# A helical minibinder against an EsaB/YukD family protein

The target was an EsaB/YukD family protein from Lachnospiraceae, or possibly one domain of it: MILVDIYIPSVDKNYDFQVNENISVDNLTMEISEMIGNETKSGKIRETEDFMLCSLDQNKVLKKYNTLKDCGIKNGSRLMLV

The starting design was a minibinder of 70 residues: MSEEVERLKRLIRELYEDLMRGEPAEREEARRKRGIIRGVQEAEGFSEEEEVEILRLLKALQTAIARAAR

Structure prediction before any mutation:
């Protein structure tokens, strides 16, 4: 389990997520998207395939089929959902 | 390779600019963003500099989308 910080520009907030580093980027993106959809109840939040996850530490977009560990994501990593 | 990166940058910039002018409608906006996401995910061989630029453009685009939704 690792703790990551996720900035979400669409709601302009940071969230802490505790996740298994062996989860795929795709699956984490889905979890974040579901969390945001539940909290806002707005029709403006797009569904899971409308986003991708980026590393602010590495300045790159993460490939969706890689695991967080494969991408070098660790405790305290800073991510962004776009 | 660099042609694909330039195409993706153009698609991102064009959607951003259209959003700044109050266009397009939400369905078209979502469709164009999904096309950009697919292109970025399928692309191979981005240099470090290309990835940094793509990330900056994507952040700006998402901020514009959020503002337009208000």
């Amino acid at each position: 389990m690792i703790l990551v910080d996720i900035y979400i520009p669409s709601v302009d907030k940071n969230y802490d997520f505790q996740v298994n580093e062996n989860i795929s980027v795709d699956n984490l993106t889905m979890e974040i998207s579901e969390m945001i959809g539940n909290e806002t109840k707005s029709g403006k939040i797009r569904e899971t395939e409308d986003f991708m996850l980026c590393s602010l530490d590495q300045n790159k977009v993460l490939k969706k089929y890689n695991t967080l560990k494969d991408c070098g994501i660790k405790n305290g990593s800073r991510l962004m959902l776009v | 390779m660099s042609e694909e990166v330039e195409r993706l940058k153009r698609l991102i910039r064009e959607l951003y600019e259209d959003l700044m002018r109050g266009e397009p409608a939400e369905r078209e906006e979502a469709r164009r963003k999904r096309g950009i996401i697919r292109g970025v995910q399928e692309a191979e061989g981005f240099s470090e500099e290309e990835e940094v630029e793509i990330l900056r453009l994507l952040k700006a685009l998402q901020t514009a989308i959020a503002r337009a939704a208000r």

The site centred on a strand surface of the target that included M52, C54, V61, M80 and V82. Around it lay P9 and S10, a charged stretch with K44, R46, E49 and D50, and a loop running from L62 to K64. The binder approached with its second and third helices.

All structures and binding effects here came from computer models of the interface, and none was measured. Each variant was built on the reference, the best design up to that point, and compared with it.

## Contacts along helices 2 and 3

The first variant combined Q62I, T63F and A69Q in helix 3. Q62 had rested on the target's P9 and V82, T63 had grazed its P9, and A69 had leaned on its K44. Together they were predicted to impair binding. I62 kept the old contacts, F63 only brushed the target's Y7 and P9, and Q69 found no steady partner. Binder E26 also lost its salt bridge, and Q41 some hydrogen bonds, so the cost may have arisen far from the substitutions. The starting design remained the reference.

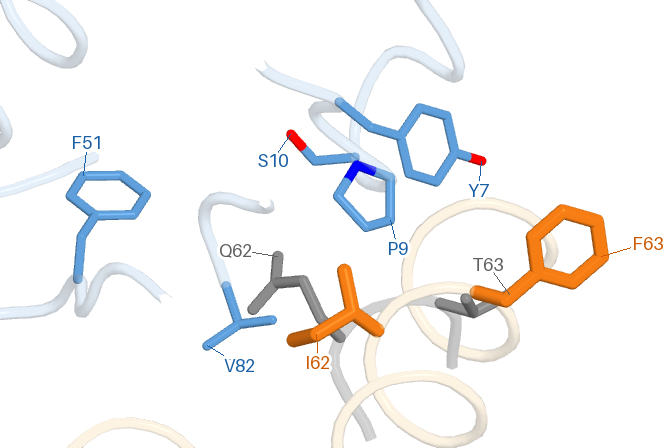
Q62I and T63F near target Y7, P9 and V82, with old side chains gray, new ones orange and target residues blue. Here and below, any dashes link polar atoms that lie close in one sampled model; some don't hold up in repeat predictions, and the text doesn't count them.

Q41Y changed a glutamine in helix 2 that lay against the target's K64 and hydrogen-bonded with the backbone of its L62 and K64. Computed binding went down sharply, and the binder could not be placed reliably. An amide can both donate and accept hydrogen bonds along a backbone, an arrangement that a bulky ring probably could not reproduce.

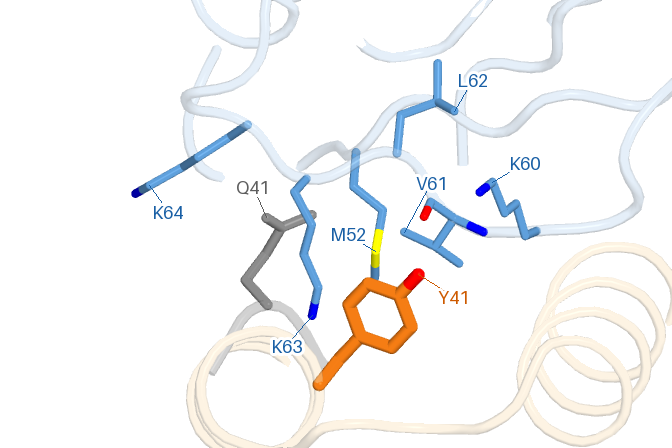
Q41Y, laid onto the reference pose, beside target L62, K63 and K64.

K33L, also in helix 2, replaced a lysine hydrogen-bonded to the backbone of target D50. The calculation disfavored it. Leucine, which has no side-chain donor, merely skimmed the target's R46, and binder E26 and Q41 lost polar contacts. A little added packing elsewhere apparently did not compensate.

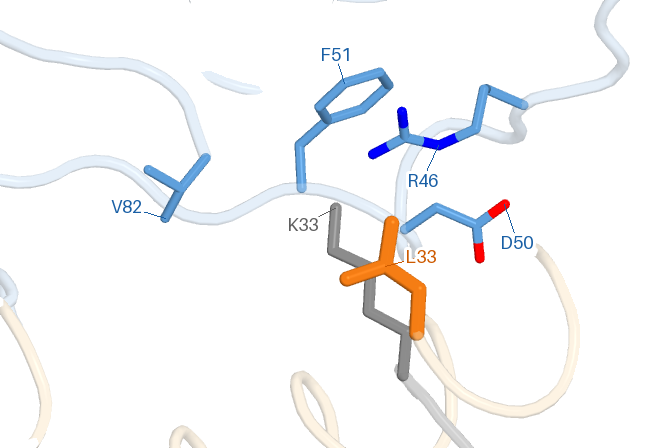
K33L near target R46 and D50.

Next came Q41D, E49S and Q62M. Q41 had held the target's L62–K64 loop, Q62 had touched its P9 and V82, and the binder's E49 had no regular partner. The set was expected to hurt badly, and no dependable pose emerged. Aspartate may have been a poor substitute for the longer, neutral amide at 41, but the three effects could not be separated.

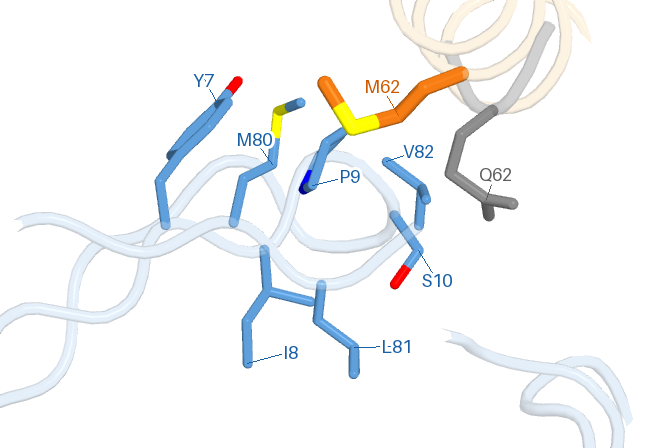
Q62M, laid onto the reference pose, near target P9, S10 and V82.

E29K, A43K and K59E each altered charge. E29 had paired with the target's R46, A43 in the binder's loop had made a backbone hydrogen bond to target K63, and K59 had lain on target M80. Computed binding stayed about level, and the reference was kept. K29 lost the salt bridge, while K43 and E59 preserved the old contacts. Backbone bonds and packing by a side chain's carbon stem can survive a change of charge, which may explain the tolerance.

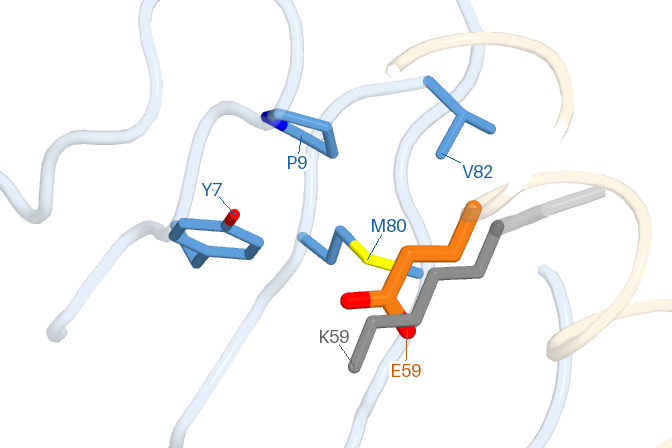
K59E near target M80 and V82.

## The P9 and V82 patch and the charged rim

Q62I was then tried alone, at the contact with target P9 and V82. It was strongly disfavored by the calculation and yielded no trustworthy pose. Nonpolar neighbours were evidently not enough to make isoleucine suitable. Why it had done less harm alongside T63F and A69Q was unclear.

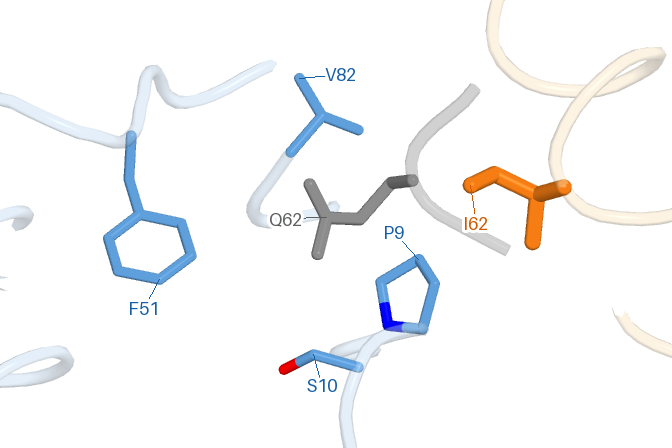
Q62I, laid onto the reference pose, near target P9, S10 and V82.

Q62D put a short acid in place of the same glutamine. It was predicted to impair binding severely, again with an uncertain placement. Aspartate may have offered too little stem to cover the target's V82 while holding a charge close to that nonpolar surface.

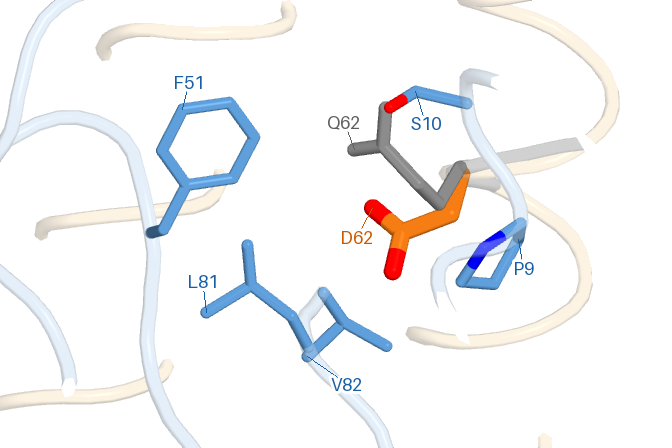
Q62D, laid onto the reference pose, near target P9, S10 and V82.

E26A removed the helix 2 glutamate that formed a salt bridge with target K44. Computed binding fell steeply, and the model settled on no clear pose. Since alanine has neither charge nor reach, the result suggested that this acid helped to anchor the binder at the rim.

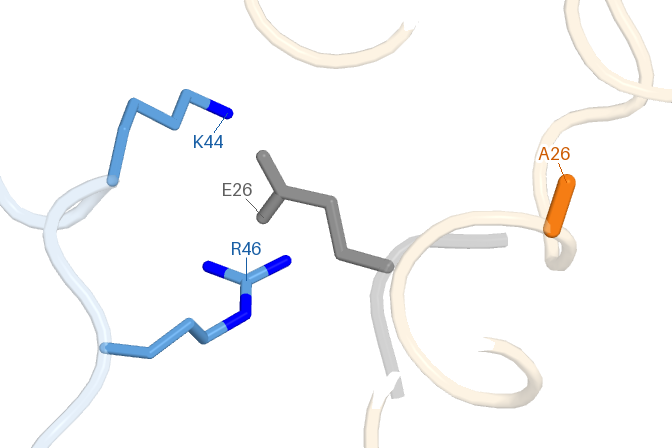
E26A, laid onto the reference pose, facing target K44 and R46.

## Around M52 and the neighbouring strand

I37L moved a branch point on a helix 2 residue that sat against the target's D50, F51 and M52. This was predicted to improve binding, and the variant became the reference. Leucine kept the contacts with F51 and M52. Binder Q41 now reached target M52, E51 bonded to the backbone of target V61, and L55 met target K60, although L58 left M52. The gain plausibly came from the helices settling a little differently.

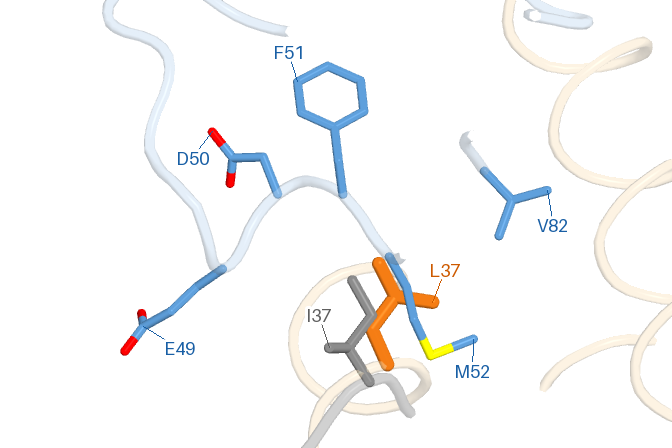
I37L against target D50, F51 and M52.

K33H, Q41T and E51Q followed. K33 had bonded to the backbone of target D50 and V82, and Q41 to the L62–K64 loop. E51, in helix 3, had touched target K60 and bonded to V61. The calculation heavily disfavored the trio and gave no reliable pose. Shorter side chains at 33 and 41 may have fallen short of the target's backbone, though neither substitution was tested alone.

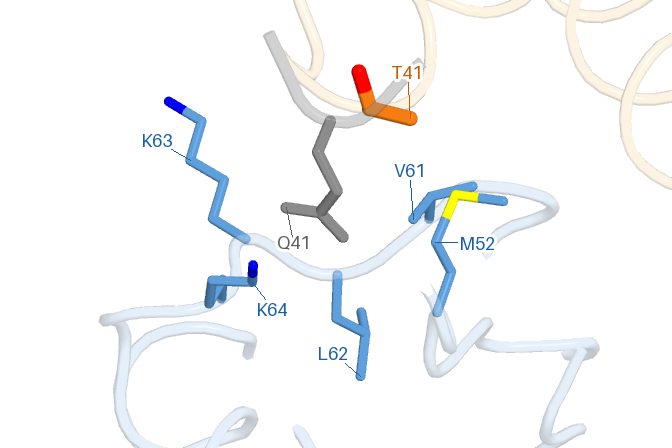
Q41T near target L62, K63 and K64.

Another variant joined E26D, L37I and E51L. E26 had paired with target K44, L37 had covered target F51 and M52, and E51 had engaged target K60 and V61. Computed binding dropped a long way. D26 had no stable partner, L51 barely reached the target, and binder Q41 lost its hydrogen bonds, while I37 resumed its original contacts. An acid too short to reach K44 would fit the E26A result, but was only one possible cause.

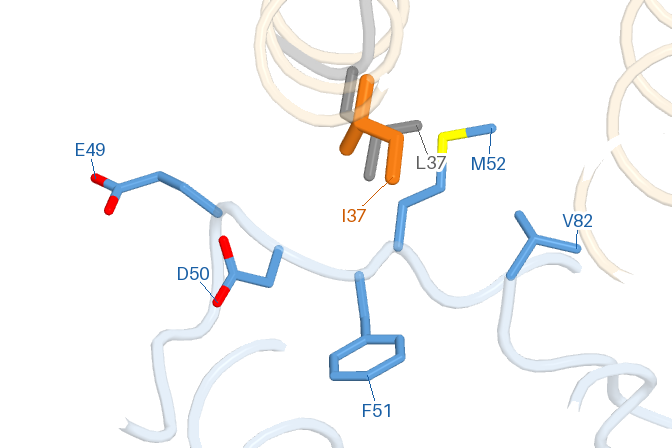
L37I against target D50, F51 and M52.

Q62E exchanged an amide for an acid of similar size, where the glutamine now touched the target's P9, S10 and V82. It was expected to hurt considerably, and the binder's position became uncertain. In this background, the new charge may have lacked a partner to offset its partial burial.

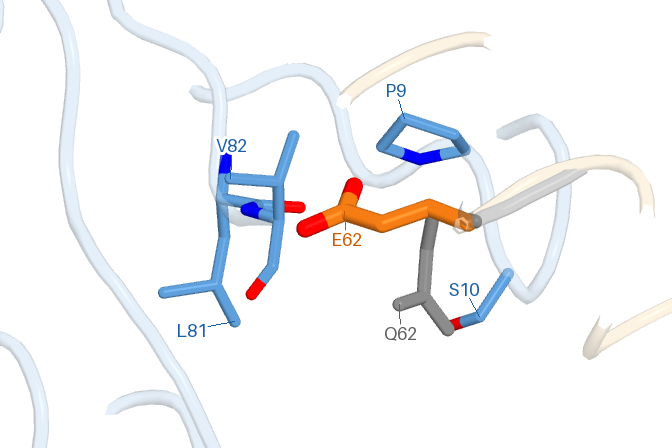
Q62E, laid onto the reference pose, near target P9, S10 and V82.

E51N shortened and neutralized the glutamate that lay on target K60 and bonded to the backbone of target V61. Computed binding went up, and this became the reference, carrying I37L and E51N. Asparagine still touched K60 but gave up the hydrogen bond, and binder Q62 drew away from target S10. The contacts did not explain the gain, though an acid was evidently not required here.

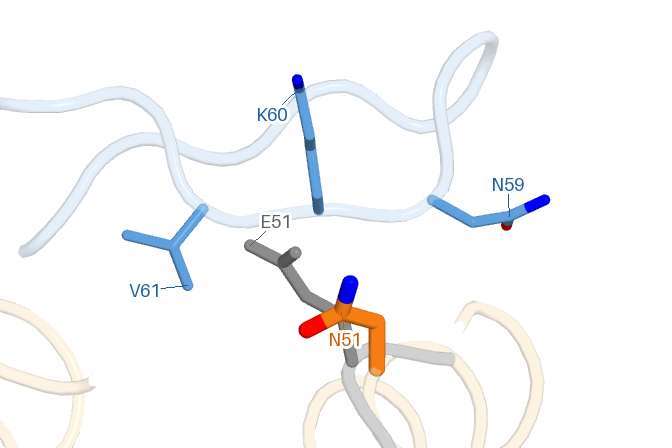
E51N beside target N59, K60 and V61.

## Helix 3 packing and the D50 edge

L58I altered a helix 3 leucine resting on target V82. The calculation disfavored it by a wide margin and found no convincing pose. Isoleucine branches next to the backbone, so it may have fitted the helix or the target surface less well despite its equal size.

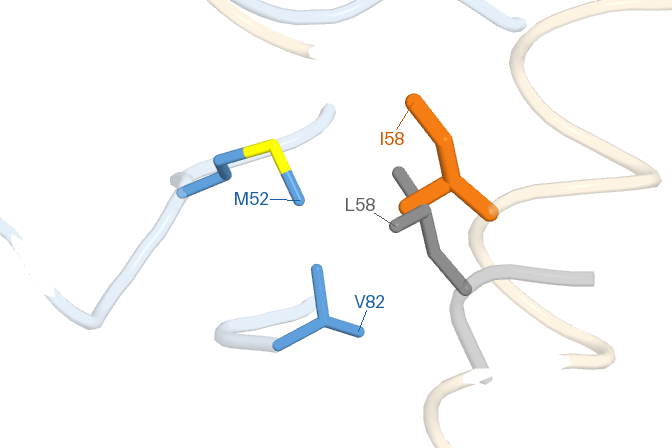
L58I near target M52 and V82.

R34H, E48F and A66V came together. R34 had lain against target D50, E48 had grazed target N59, and A66 had sat on target S10. They were predicted to impair binding greatly, leaving the pose unresolved. Losing a positive charge near D50 or crowding S10 could each have contributed.

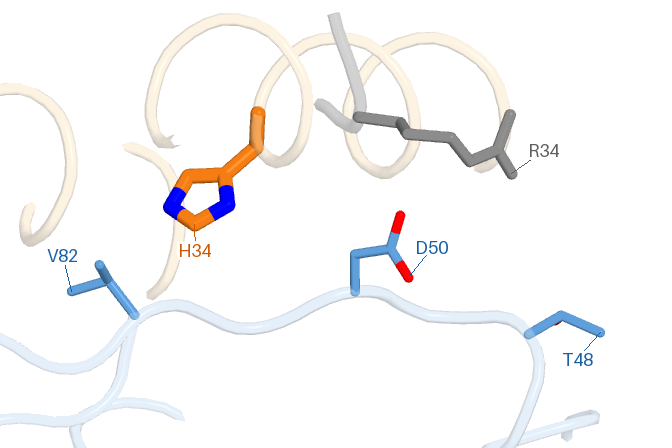
R34H, laid onto the reference pose, near target T48, D50 and V82.

Q41E, E48L and L55F changed the glutamine at the target's L62–K64 loop, the glutamate near its N59, and a leucine lying on its C54, N59 and K60. Computed binding went down substantially. F55 spread onto target V61 and M80, and L48 still only brushed N59. E41 lost the loop hydrogen bonds, as did binder A43. Broader packing apparently could not replace those bonds, and the larger ring may itself have displaced them.

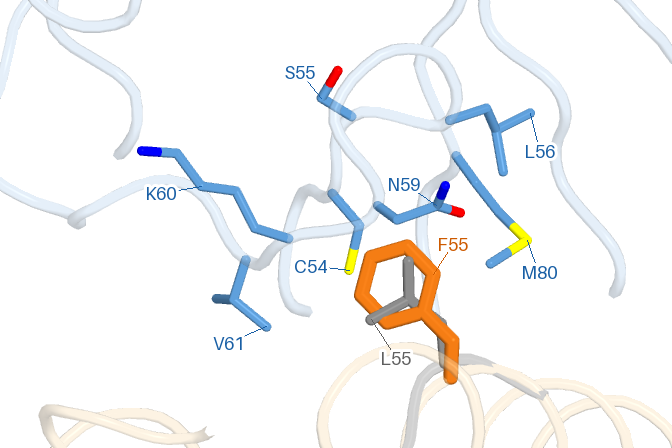
L55F among target C54, N59, K60, V61 and M80.

A30L, L37I and Q62E spanned both helices. A30 had no steady contact by then, L37 lay on target D50, F51 and M52, and Q62 touched target P9 and V82 and bonded to target E49. The calculation favored the combination, which became the reference. L30 packed against target R46 and D50, I37 kept the same partners, and E62 formed a salt bridge with R46 while touching S10 and V82. Binder E29 now paired with target K44, although K33 lost a salt bridge to target E49 and came close to the like-charged R46. L30 may have helped position R46 as a partner for E62, but no variant isolated that effect.

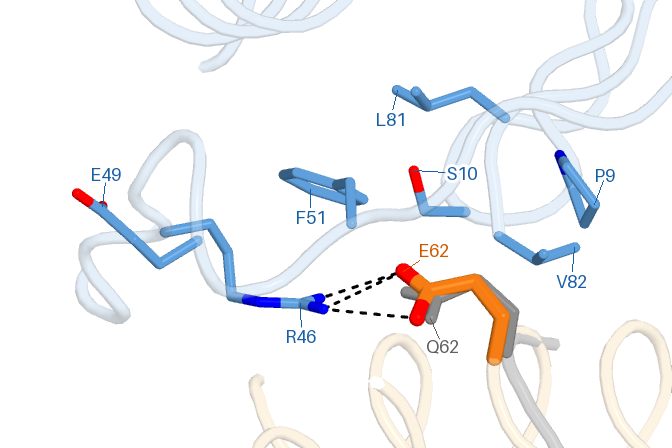
Q62E near target S10, R46 and V82.

## What the target asked of a binder

That variant was the best overall, and its predicted binding was far better than that of the start. It carried A30L, E51N and Q62E, with position 37 back at isoleucine: MSEEVERLKRLIRELYEDLMRGEPAEREELRRKRGIIRGVQEAEGFSEEENVEILRLLKALETAIARAAR

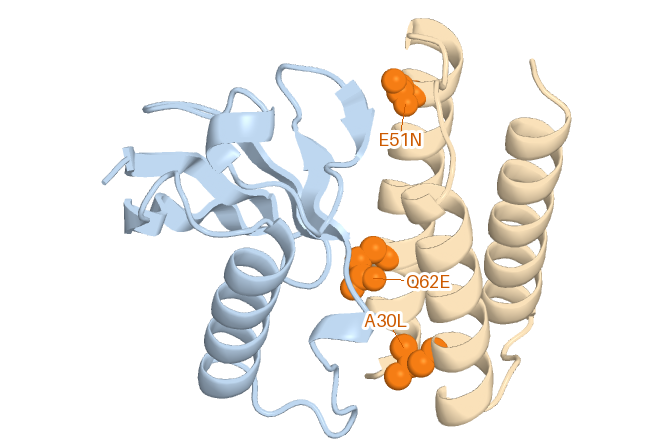
The final complex, with the target pale blue, the binder pale orange and side chains that differ from the start as orange spheres.

The predictions favored an aliphatic centre, with isoleucine or leucine at binder position 37 over target F51 and M52, and leucine at 58 against target V82. V40 and L55 extended this packing, though neither was changed alone. Around the centre, the calculation preferred polar side chains with enough reach: glutamine at 41 for the target's L62–K64 backbone, lysine at 33 for its D50 backbone, and glutamate at 26 beside its K44. At 51, asparagine was preferred to glutamate.

Position 62 depended on context. Glutamine was preferred to every single substitution tried, and glutamate was favored only alongside A30L and L37I, where it paired with target R46. Charge changes at 29, 43 and 59 were tolerated as a group. The predictions argued against replacing Q41, shortening E26, putting isoleucine at 58 or 62, and trading hydrogen bonds to the target's backbone for hydrophobic bulk.